Biochemist: The target is an XRE family transcriptional regulator from Chitinophagaceae.

Target sequence: MNKEKRQKLIKQMIDKGDITLFKEIFDFYDITPVILHLKTNHATLTSHINNPSRLRMGKIISIADYFGVDDFKMITIVYNQIQAERKSKRRK

Starting antibody Fv: VH: QVQLLESGGGLVQPGRSLRLSCAASGFTLSDYAMHWVRQPPGKGLEWVSGSNSDGSLTVYADSVKGRFTISRDSAKNSLHLQMNSLRVEDTALYYCAKSKLKDLNPYRILGLFAIWGQGTMVTVSS VL: AIRMTQSPSSLSASVGDRVTITCRASQSIDLFLNWYQQKPGKAPNLLIYAADKLQSGVPSRFSGSGSGTDFTLTISSLQPEDFATYYCQQSDDTPFTFGGGTKVEIK

Co-folded model of the target and the binder:
């Protein structure tokens, strides 16, 4: 499957509401093209995927642009993951 | 680690009821869409019902609509299927299935069945 | 409901053979097509999702392709543990529907 079809899949899944957490994107999409787009490295992006509270707004918007997703939707899925992790800690 | 264990199957006469249970371990059931899928002996798979994570949206196959009710018990971390007015054609092995992704969308149920239980057999016969 | 037509219903093959199974949807389901493997007496296991993504732990001899209405599962070199029944399933819209299954038997 080519890169364009994979990007379109991510957009469709976010728009449909199938993907609601930032890390879930990477169950369906390889990290390497995103690393190149953000001009970062594997360790840094992996860290942000696992702890997205460290993502700056500019990076979030750049990822939204890469997938063709509305900025607010991308911000929401980042926020959802932060909140899900906070909720998990409170249950303990 | 992540496991689903179905129970409550058995032999019943047509028109009677059964309640199936699915005990989840290794994850919080209320974070995921959950499903029942059945398989008649020697036949293929048929999706029966699904529930979003908080139970606010439930959907059913036409063949069971009005007779079956999917529900959750968050205290027991379990999924249930109340089956009323059972018919011979409901005879099947009933599987519980967990969606792959967390479900935070109240308006959609993800139908990607990542983890399955081993099933509980329901036989409807005179 | 979206009808899923799977072909063939069964096939016989030898270890090392290339096996191809097809699945056709009655309307476009984009990339929302999943494949499951079921061994006798066992629950189904998710094999491929989103048409071509391998589930964790699935050997690379399994591959999926297609979009829209026509999809293919390929096993590049059949192994003894691959003798099973394979189901396609659409996850585009409820009711979620499966193909009729393809039983892969040893020749």
């Amino acid at each position: 499957m080519n890169k364009e079809k994979r990007q379109k899949l991510i957009k469709q899944m976010i728009d449909k509401g199938d993907i609601t957490l930032f890390k879930e994107i990477f169950d369906f999409y390889d990290i390497t093209p995103v690393i190149l787009h953000l001009k970062t490295n594997h360790a840094t992006l992996t860290s942000h995927i696992n702890n997205p509270s460290r993502l700056r707004m500019g990076k979030i918007i750049s990822i939204a642009d890469y997938f063709g997703v509305d900025d607010f939707k991308m911000i929401t899925i980042v926020y959802n993951q932060i909140q899900a992790e906070r909720k998990s800690k409170r249950r303990k | 680690q992540v496991q689903l264990l179905e129970s409550g199957g058995g032999l019943v006469q047509p028109g009677r009821s059964l309640r199936l249970s699915c005990a989840a371990s290794g994850f919080t059931l209320s974070d995921y869409a959950m499903h029942w899928v059945r398989q008649p002996p020697g036949k293929g798979l048929e999706w029966v019902s699904g529930s979003n994570s908080d139970g606010s949206l439930t959907v059913y196959a036409d063949s069971v609509k009005g007779r079956f009710t999917i529900s959750r018990d968050s205290a027991k971390n379990s999924l249930h299927l109340q089956m009323n007015s059972l018919r011979v054609e409901d005879t099947a092995l009933y599987y519980c299935a967990k969606s792959k992704l967390k479900d935070l969308n109240p308006y959609r149920i993800l139908g990607l069945f990542a983890i399955w239980g081993q099933g509980t057999m329901v036989t409807v016969s005179s | 409901a979206i009808r899923m037509t799977q072909s063939p219903s069964s096939l016989s093959a030898s270890v090392g053979d290339r096996v191809t199974i097809t699945c056709r949807a009655s309307q476009s389901i984009d990339l929302f097509l999943n494949w499951y493997q079921q061994k006798p007496g066992k629950a189904p296991n998710l094999l491929i999702y989103a048409a071509d993504k391998l589930q964790s732990g699935v050997p690379s001899r399994f591959s999926g392709s297609g979009s829209g209405t026509d999809f293919t599962l390929t096993i590049s070199s059949l192994q003894p543990e691959d003798f099973a029944t394979y189901y396609c399933q659409q996850s585009d819209d409820t009711p979620f529907t499966f193909g009729g299954g393809t039983k892969v038997e040893i020749k």

Structural biologist: The structures and binding effects here are all inferred by computation, not observed.

Biochemist: With each chain numbered sequentially, the first design combines VH L101W in CDR-H3 with VL L31S and F32R in CDR-L1. On the target, L101 touches I19, E24 and F28, L31 touches M1 and L9, and F32 touches M13 and K16. Briefly, what happens to binding?

Structural biologist: It is predicted to suffer badly, and no reliable pose emerges. Swapping greasy side chains for bulkier or polar ones may spoil the fit, but I cannot single out a substitution. The starting design remains the baseline.

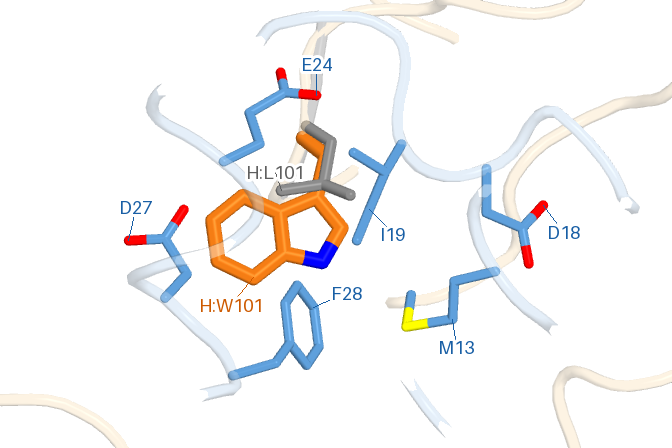
VH L101W overlaid on the baseline pose near target I19, E24 and F28, with the old side chain gray, the new orange and target residues blue. These views use one predicted model apiece and draw its polar contacts as dashes; a bond that most other predictions lack is treated as absent in the text.

Biochemist: Rate VL F32G alone, which removes the ring lying against target M13 and K16.

Structural biologist: Most likely very harmful: the model cannot place the antibody with confidence. Glycine leaves nothing to cover the methionine or the lysine's hydrocarbon stem, and may also loosen the loop.

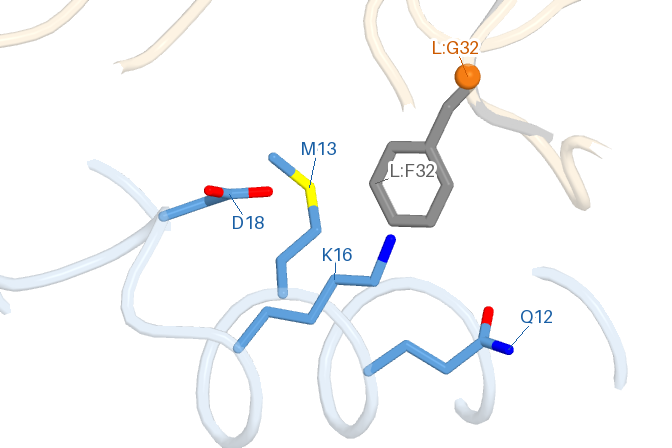
VL F32G overlaid on the baseline pose near target Q12, M13 and K16.

Biochemist: Next come VH L104Q, VL Y49H and VL D52W. L104 touches target T20 and N80, and D52 touches M1. Framework Y49 rests against target D27 and F28, hydrogen bonding to D27's backbone. Do they impair binding?

Structural biologist: Yes, severely, in the prediction. With separate sites changed and no trustworthy pose, the cause stays unresolved.

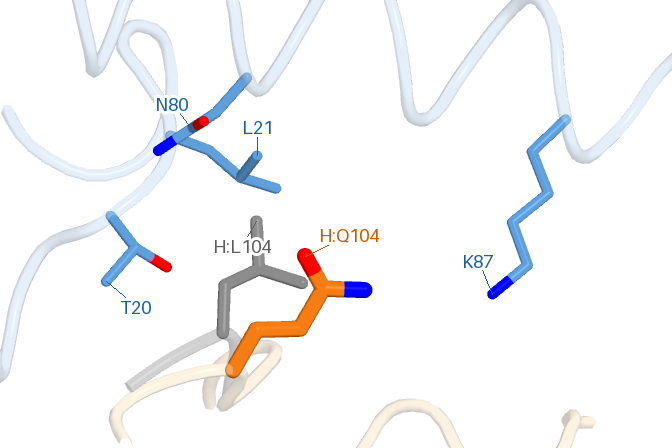
VH L104Q overlaid on the baseline pose near target T20, L21 and N80.

Biochemist: In CDR-H3, VH N105 touches target G17 and hydrogen bonds to K16's backbone. VH R108 forms a salt bridge with target D18, though it lies against positively charged K16. Is binding worse or better with N105H and R108Y?

Structural biologist: Much worse, as modelled, with no convincing placement. Losing the salt bridge may outweigh any relief from repulsion, although the histidine could also be responsible.

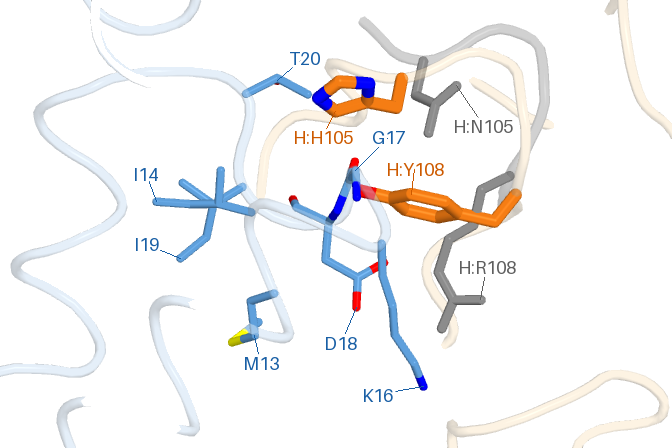
VH N105H and R108Y overlaid on the baseline pose near target K16, G17 and D18.

Biochemist: VH L101 and L112 both meet target F28, and L101 also reaches I19 and E24. Is binding better after L101W with L112F, or not?

Structural biologist: Not. It is predicted to be far worse, and the pose is uncertain. Larger rings may crowd a space that leucines already fill. Both designs containing W101 fare badly, but neither isolates it.

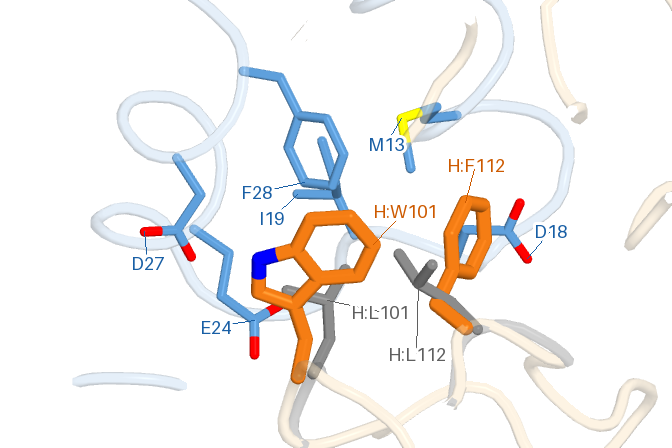
VH L101W and L112F overlaid on the baseline pose near target I19, E24 and F28.

Biochemist: VH T28, in CDR-H1, grazes target R91. VH L104 touches target T20 and N80, while VH R108 meets K16 and pairs with D18. Your verdict on T28V, L104P and R108T together: tighter, looser or the same?

Structural biologist: Far looser, by prediction, with no dependable pose. Proline could distort CDR-H3 and threonine cannot form the salt bridge, but their effects are inseparable here.

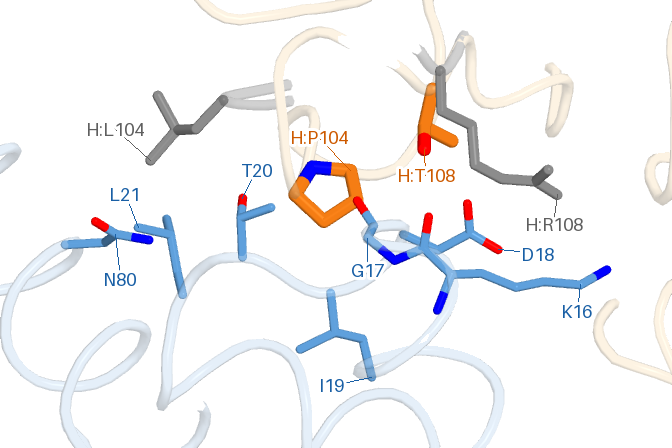
VH L104P and R108T overlaid on the baseline pose near target D18, T20 and N80.

Biochemist: Briefly, what do VH T28L and VL Y49D do? The threonine brushes target R91, and the tyrosine meets D27 and F28.

Structural biologist: They have little predicted effect, so the baseline stays. L28 still only skims R91. D49 keeps contact with F28 but loses D27, hydrogen bond included, while VL A50 shifts from target F28 to L9. That bond appears dispensable, at least in this combination.

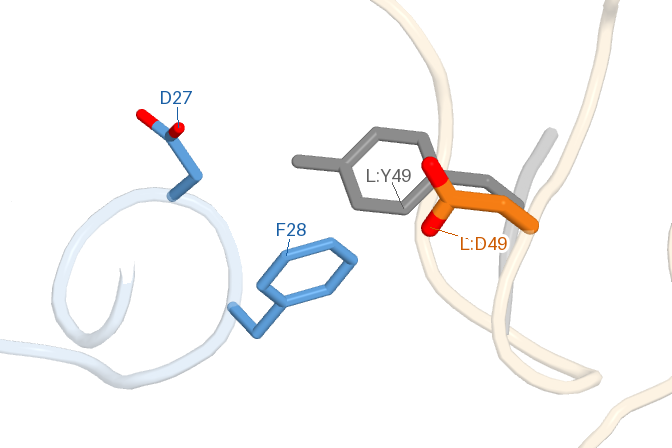
VL Y49D near target D27 and F28.

Biochemist: Rate VL L31I with F32V. The leucine touches target M1 and L9, the phenylalanine M13 and K16.

Structural biologist: Very harmful, most likely; the model settles on no reliable arrangement. Both replacements are hydrophobic, so greasiness alone seems insufficient. Valine may be too short, and branching beside the backbone could alter either residue's fit.

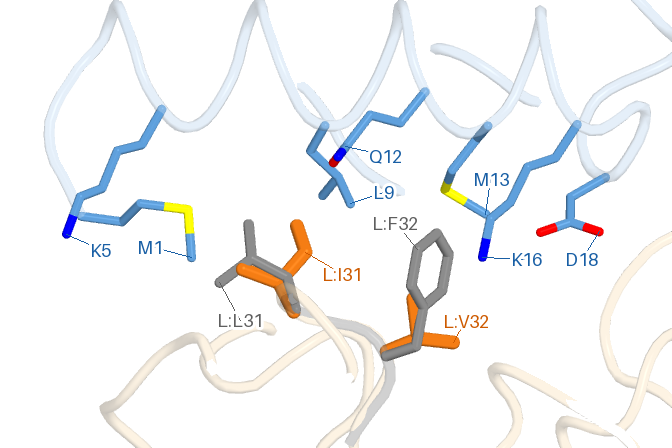
VL L31I and F32V overlaid on the baseline pose near target L9, M13 and K16.

Biochemist: Does VL L31Q alone, at that contact with target M1 and L9, impair binding?

Structural biologist: Yes, predicted binding falls sharply and the pose becomes unreliable. Glutamine is roughly leucine's size, so I suspect its polar amide is a poor partner for those nonpolar side chains.

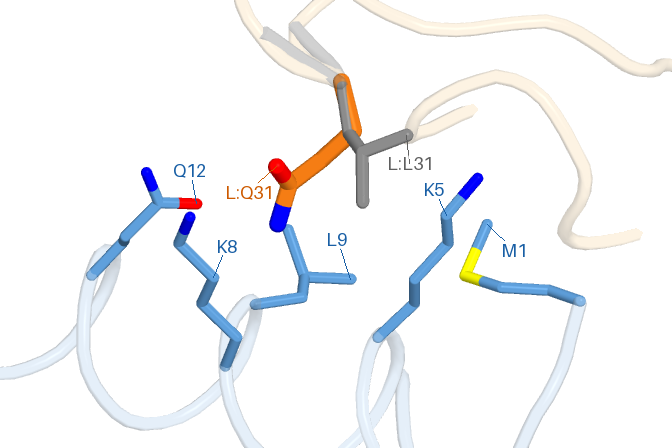
VL L31Q overlaid on the baseline pose near target M1, K5 and L9.

Biochemist: VH D103 sits in CDR-H3 without any steady target contact. Is binding worse or better with D103N?

Structural biologist: Better, the model says, and this becomes the baseline. N103 makes no steady contact either, so contacts do not explain the gain. Removing a negative charge might suit a loop that binds around target D18, E24 and D27, or might change the loop's preferred shape.

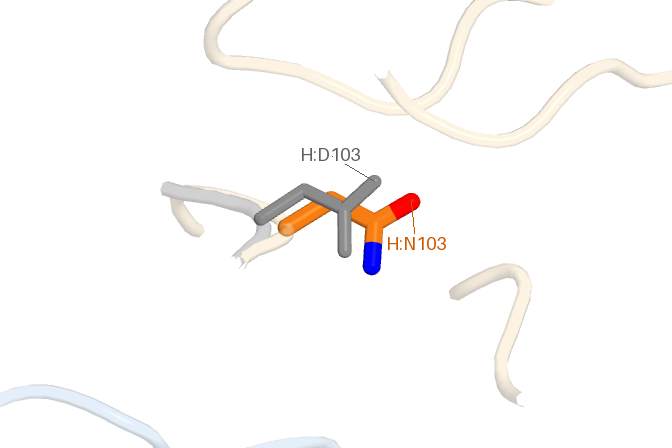
VH D103N, with no target residue close enough to draw.

Biochemist: Is binding better after VH L101G, or not? That leucine lies against target I19, E24 and F28.

Structural biologist: Not. Computed binding is far worse, with no credible pose. Glycine probably leaves a cavity and makes the loop floppier. Together with the tryptophan designs, this suggests a preference for a medium-sized hydrophobic side chain.

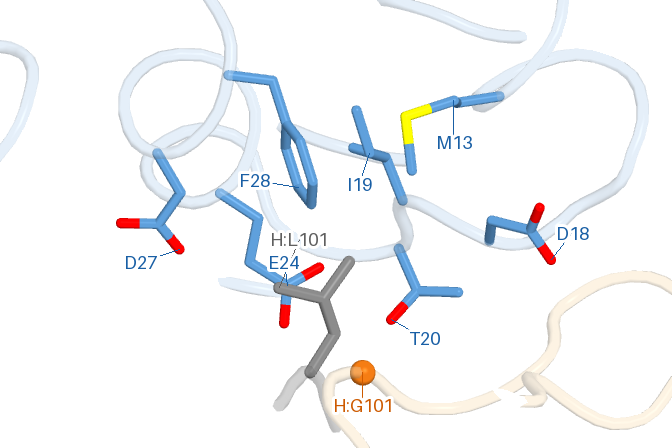
VH L101G near target I19, E24 and F28.

Biochemist: VH K102 touches target L21, and its backbone hydrogen bonds to E24. Your verdict on K102P?

Structural biologist: Much looser, as predicted, and the antibody has no well-defined placement. Proline lacks a backbone NH and restricts the chain's geometry, so it plausibly breaks that bond or bends the loop away.

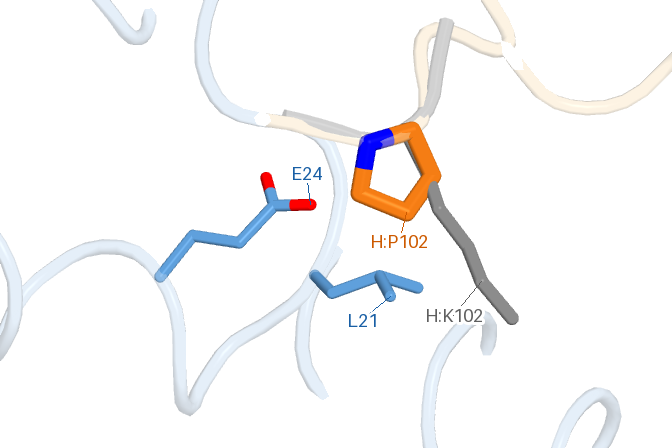
VH K102P near target L21 and E24.

Biochemist: Now VL L31I, F32L and D92A. In this baseline, L31 touches target M1, K5 and L9, and F32 spans L9, Q12, M13 and K16. D92, in CDR-L3, forms a salt bridge with K16. Briefly, the effect on binding?

Structural biologist: A predicted impairment, so we keep the baseline. I31 holds M1 and L9 and trades K5 for R6, but L32 reaches only L9 and A92 has no steady contact. VL D30 also loses its hydrogen bond to target Q12. VH N105 gains one to K16's backbone, and VH R108 no longer sits close to that lysine's charge, but these apparently cannot offset the thinner VL contact.

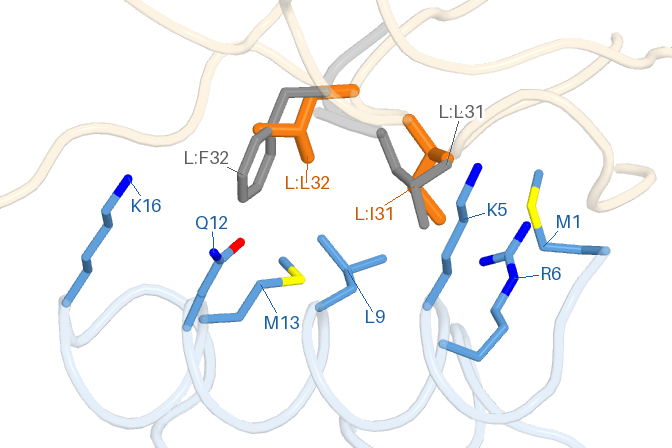
VL L31I and F32L near target L9, Q12, M13 and K16.

Biochemist: Rate VH K102F, again at the residue that touches target L21 and bonds through its backbone to E24.

Structural biologist: Beneficial, most likely, and it joins D103N in the baseline. F102 keeps both interactions, and a nonpolar ring probably suits L21 better than lysine does. Unlike proline, it retains the backbone NH. Elsewhere, VL F32 loses target Q12, while target R91 gains a hydrogen bond from VH T28 and a salt bridge from VH D31, so the benefit may be partly indirect.

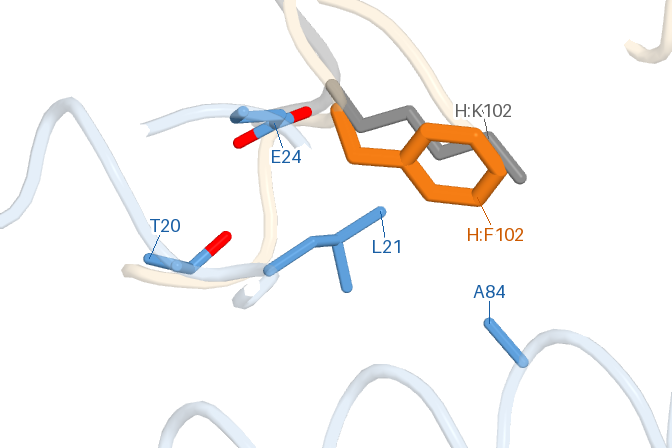
VH K102F near target T20, L21 and E24.

Biochemist: VH T28 now touches and hydrogen bonds to target R91. Does T28R impair binding?

Structural biologist: No, predicted binding is about the same, and the baseline keeps threonine. R28 puts a positive charge beside R91, and both the hydrogen bond and VH D31's salt bridge disappear. That tolerance suggests the R91 contacts contribute little, including to the gain from K102F.

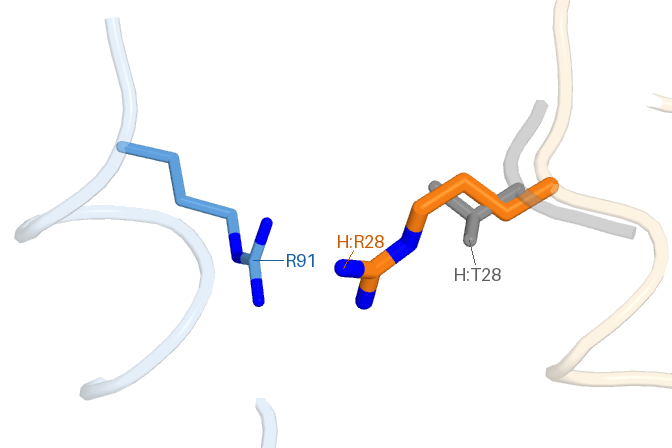
VH T28R near target R91.

Biochemist: VH L110 only brushes target D18, VL D92 pairs with target K16, and VL F96 has no steady contact. Is binding worse or better with L110T, D92Y and F96Y?

Structural biologist: Better in the prediction, and all three are carried forward. T110 sits more firmly against D18. Y92 gives up the salt bridge but lies along K16 and hydrogen bonds to it through its own backbone, while Y96 still lacks steady contact. VH L101 shifts from target I19 to D18, VH R108 also closes against D18, and VH F102 adds a backbone bond to T20. A snugger fit around K16 and D18 may explain it, though no single substitution can take the credit.

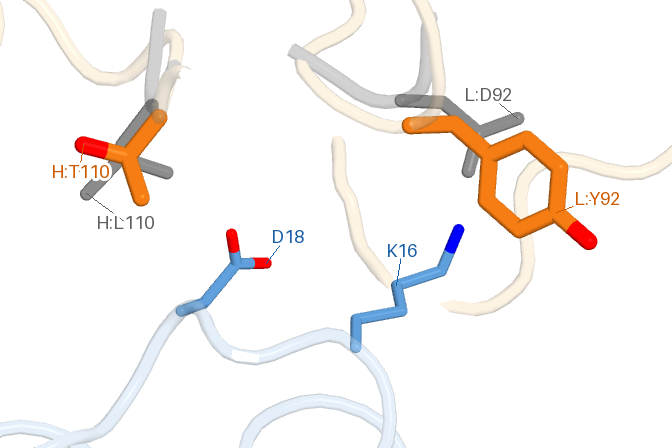
VL D92Y and VH L110T near target K16 and D18.

Biochemist: VH N105 now touches just target G17. VL K53, in CDR-L2, touches target R6 and F28 and forms a salt bridge with target D30. Is binding better after N105Y with K53R, or not?

Structural biologist: Better, yes, as modelled, and both enter the baseline. Y105 keeps G17, extends to T20 and hydrogen bonds to N80. R53 preserves the lysine's contacts, although its charge now lies close to R6. The tyrosine's longer reach is a plausible reason, but neither substitution is tested alone.

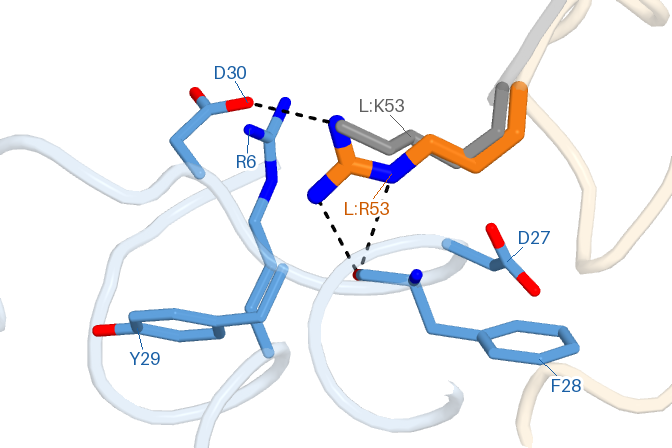
VL K53R near target R6, F28 and D30.

Biochemist: Which design is best overall?

Structural biologist: That last one, carrying VH K102F, D103N, N105Y and L110T with VL K53R, D92Y and F96Y. It is predicted to bind far better than the start, with a confidently modelled interface.

Its sequence: VH: QVQLLESGGGLVQPGRSLRLSCAASGFTLSDYAMHWVRQPPGKGLEWVSGSNSDGSLTVYADSVKGRFTISRDSAKNSLHLQMNSLRVEDTALYYCAKSKLFNLYPYRITGLFAIWGQGTMVTVSS VL: AIRMTQSPSSLSASVGDRVTITCRASQSIDLFLNWYQQKPGKAPNLLIYAADRLQSGVPSRFSGSGSGTDFTLTISSLQPEDFATYYCQQSYDTPYTFGGGTKVEIK

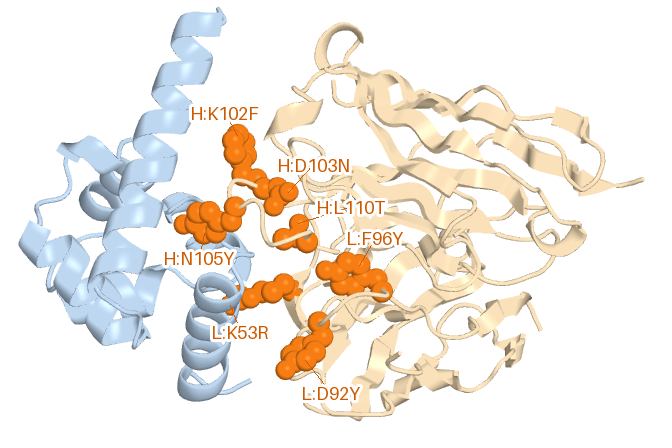
The final complex, with the target pale blue, the binder pale orange and side chains that differ from the start as orange spheres.

Biochemist: So what does this target want from a binder?

Structural biologist: The predictions favor well-fitted hydrophobic side chains in CDR-L1 and CDR-H3: VL L31 against target L9, the VL F32 ring across L9, Q12, M13 and K16, and VH L101 against E24 and F28. VH 102 does well with a ring beside target L21 and a backbone free to bond with T20 and E24. Neutral asparagine is preferred to aspartate at VH 103.

With evidence only from combinations, they also favor tyrosines at VH 105 and VL 92, threonine at VH 110 and a positive VL 53 facing target D30. The same caveat applies to keeping VH L104, L112 and the salt bridge from R108 to target D18. VH 28 and, less certainly, VL 49 appear tolerant.

They argue against polar residues at VL 31, smaller ones at VL 32, glycine at VH 101, proline at VH 102 and, more tentatively, added bulk around target F28.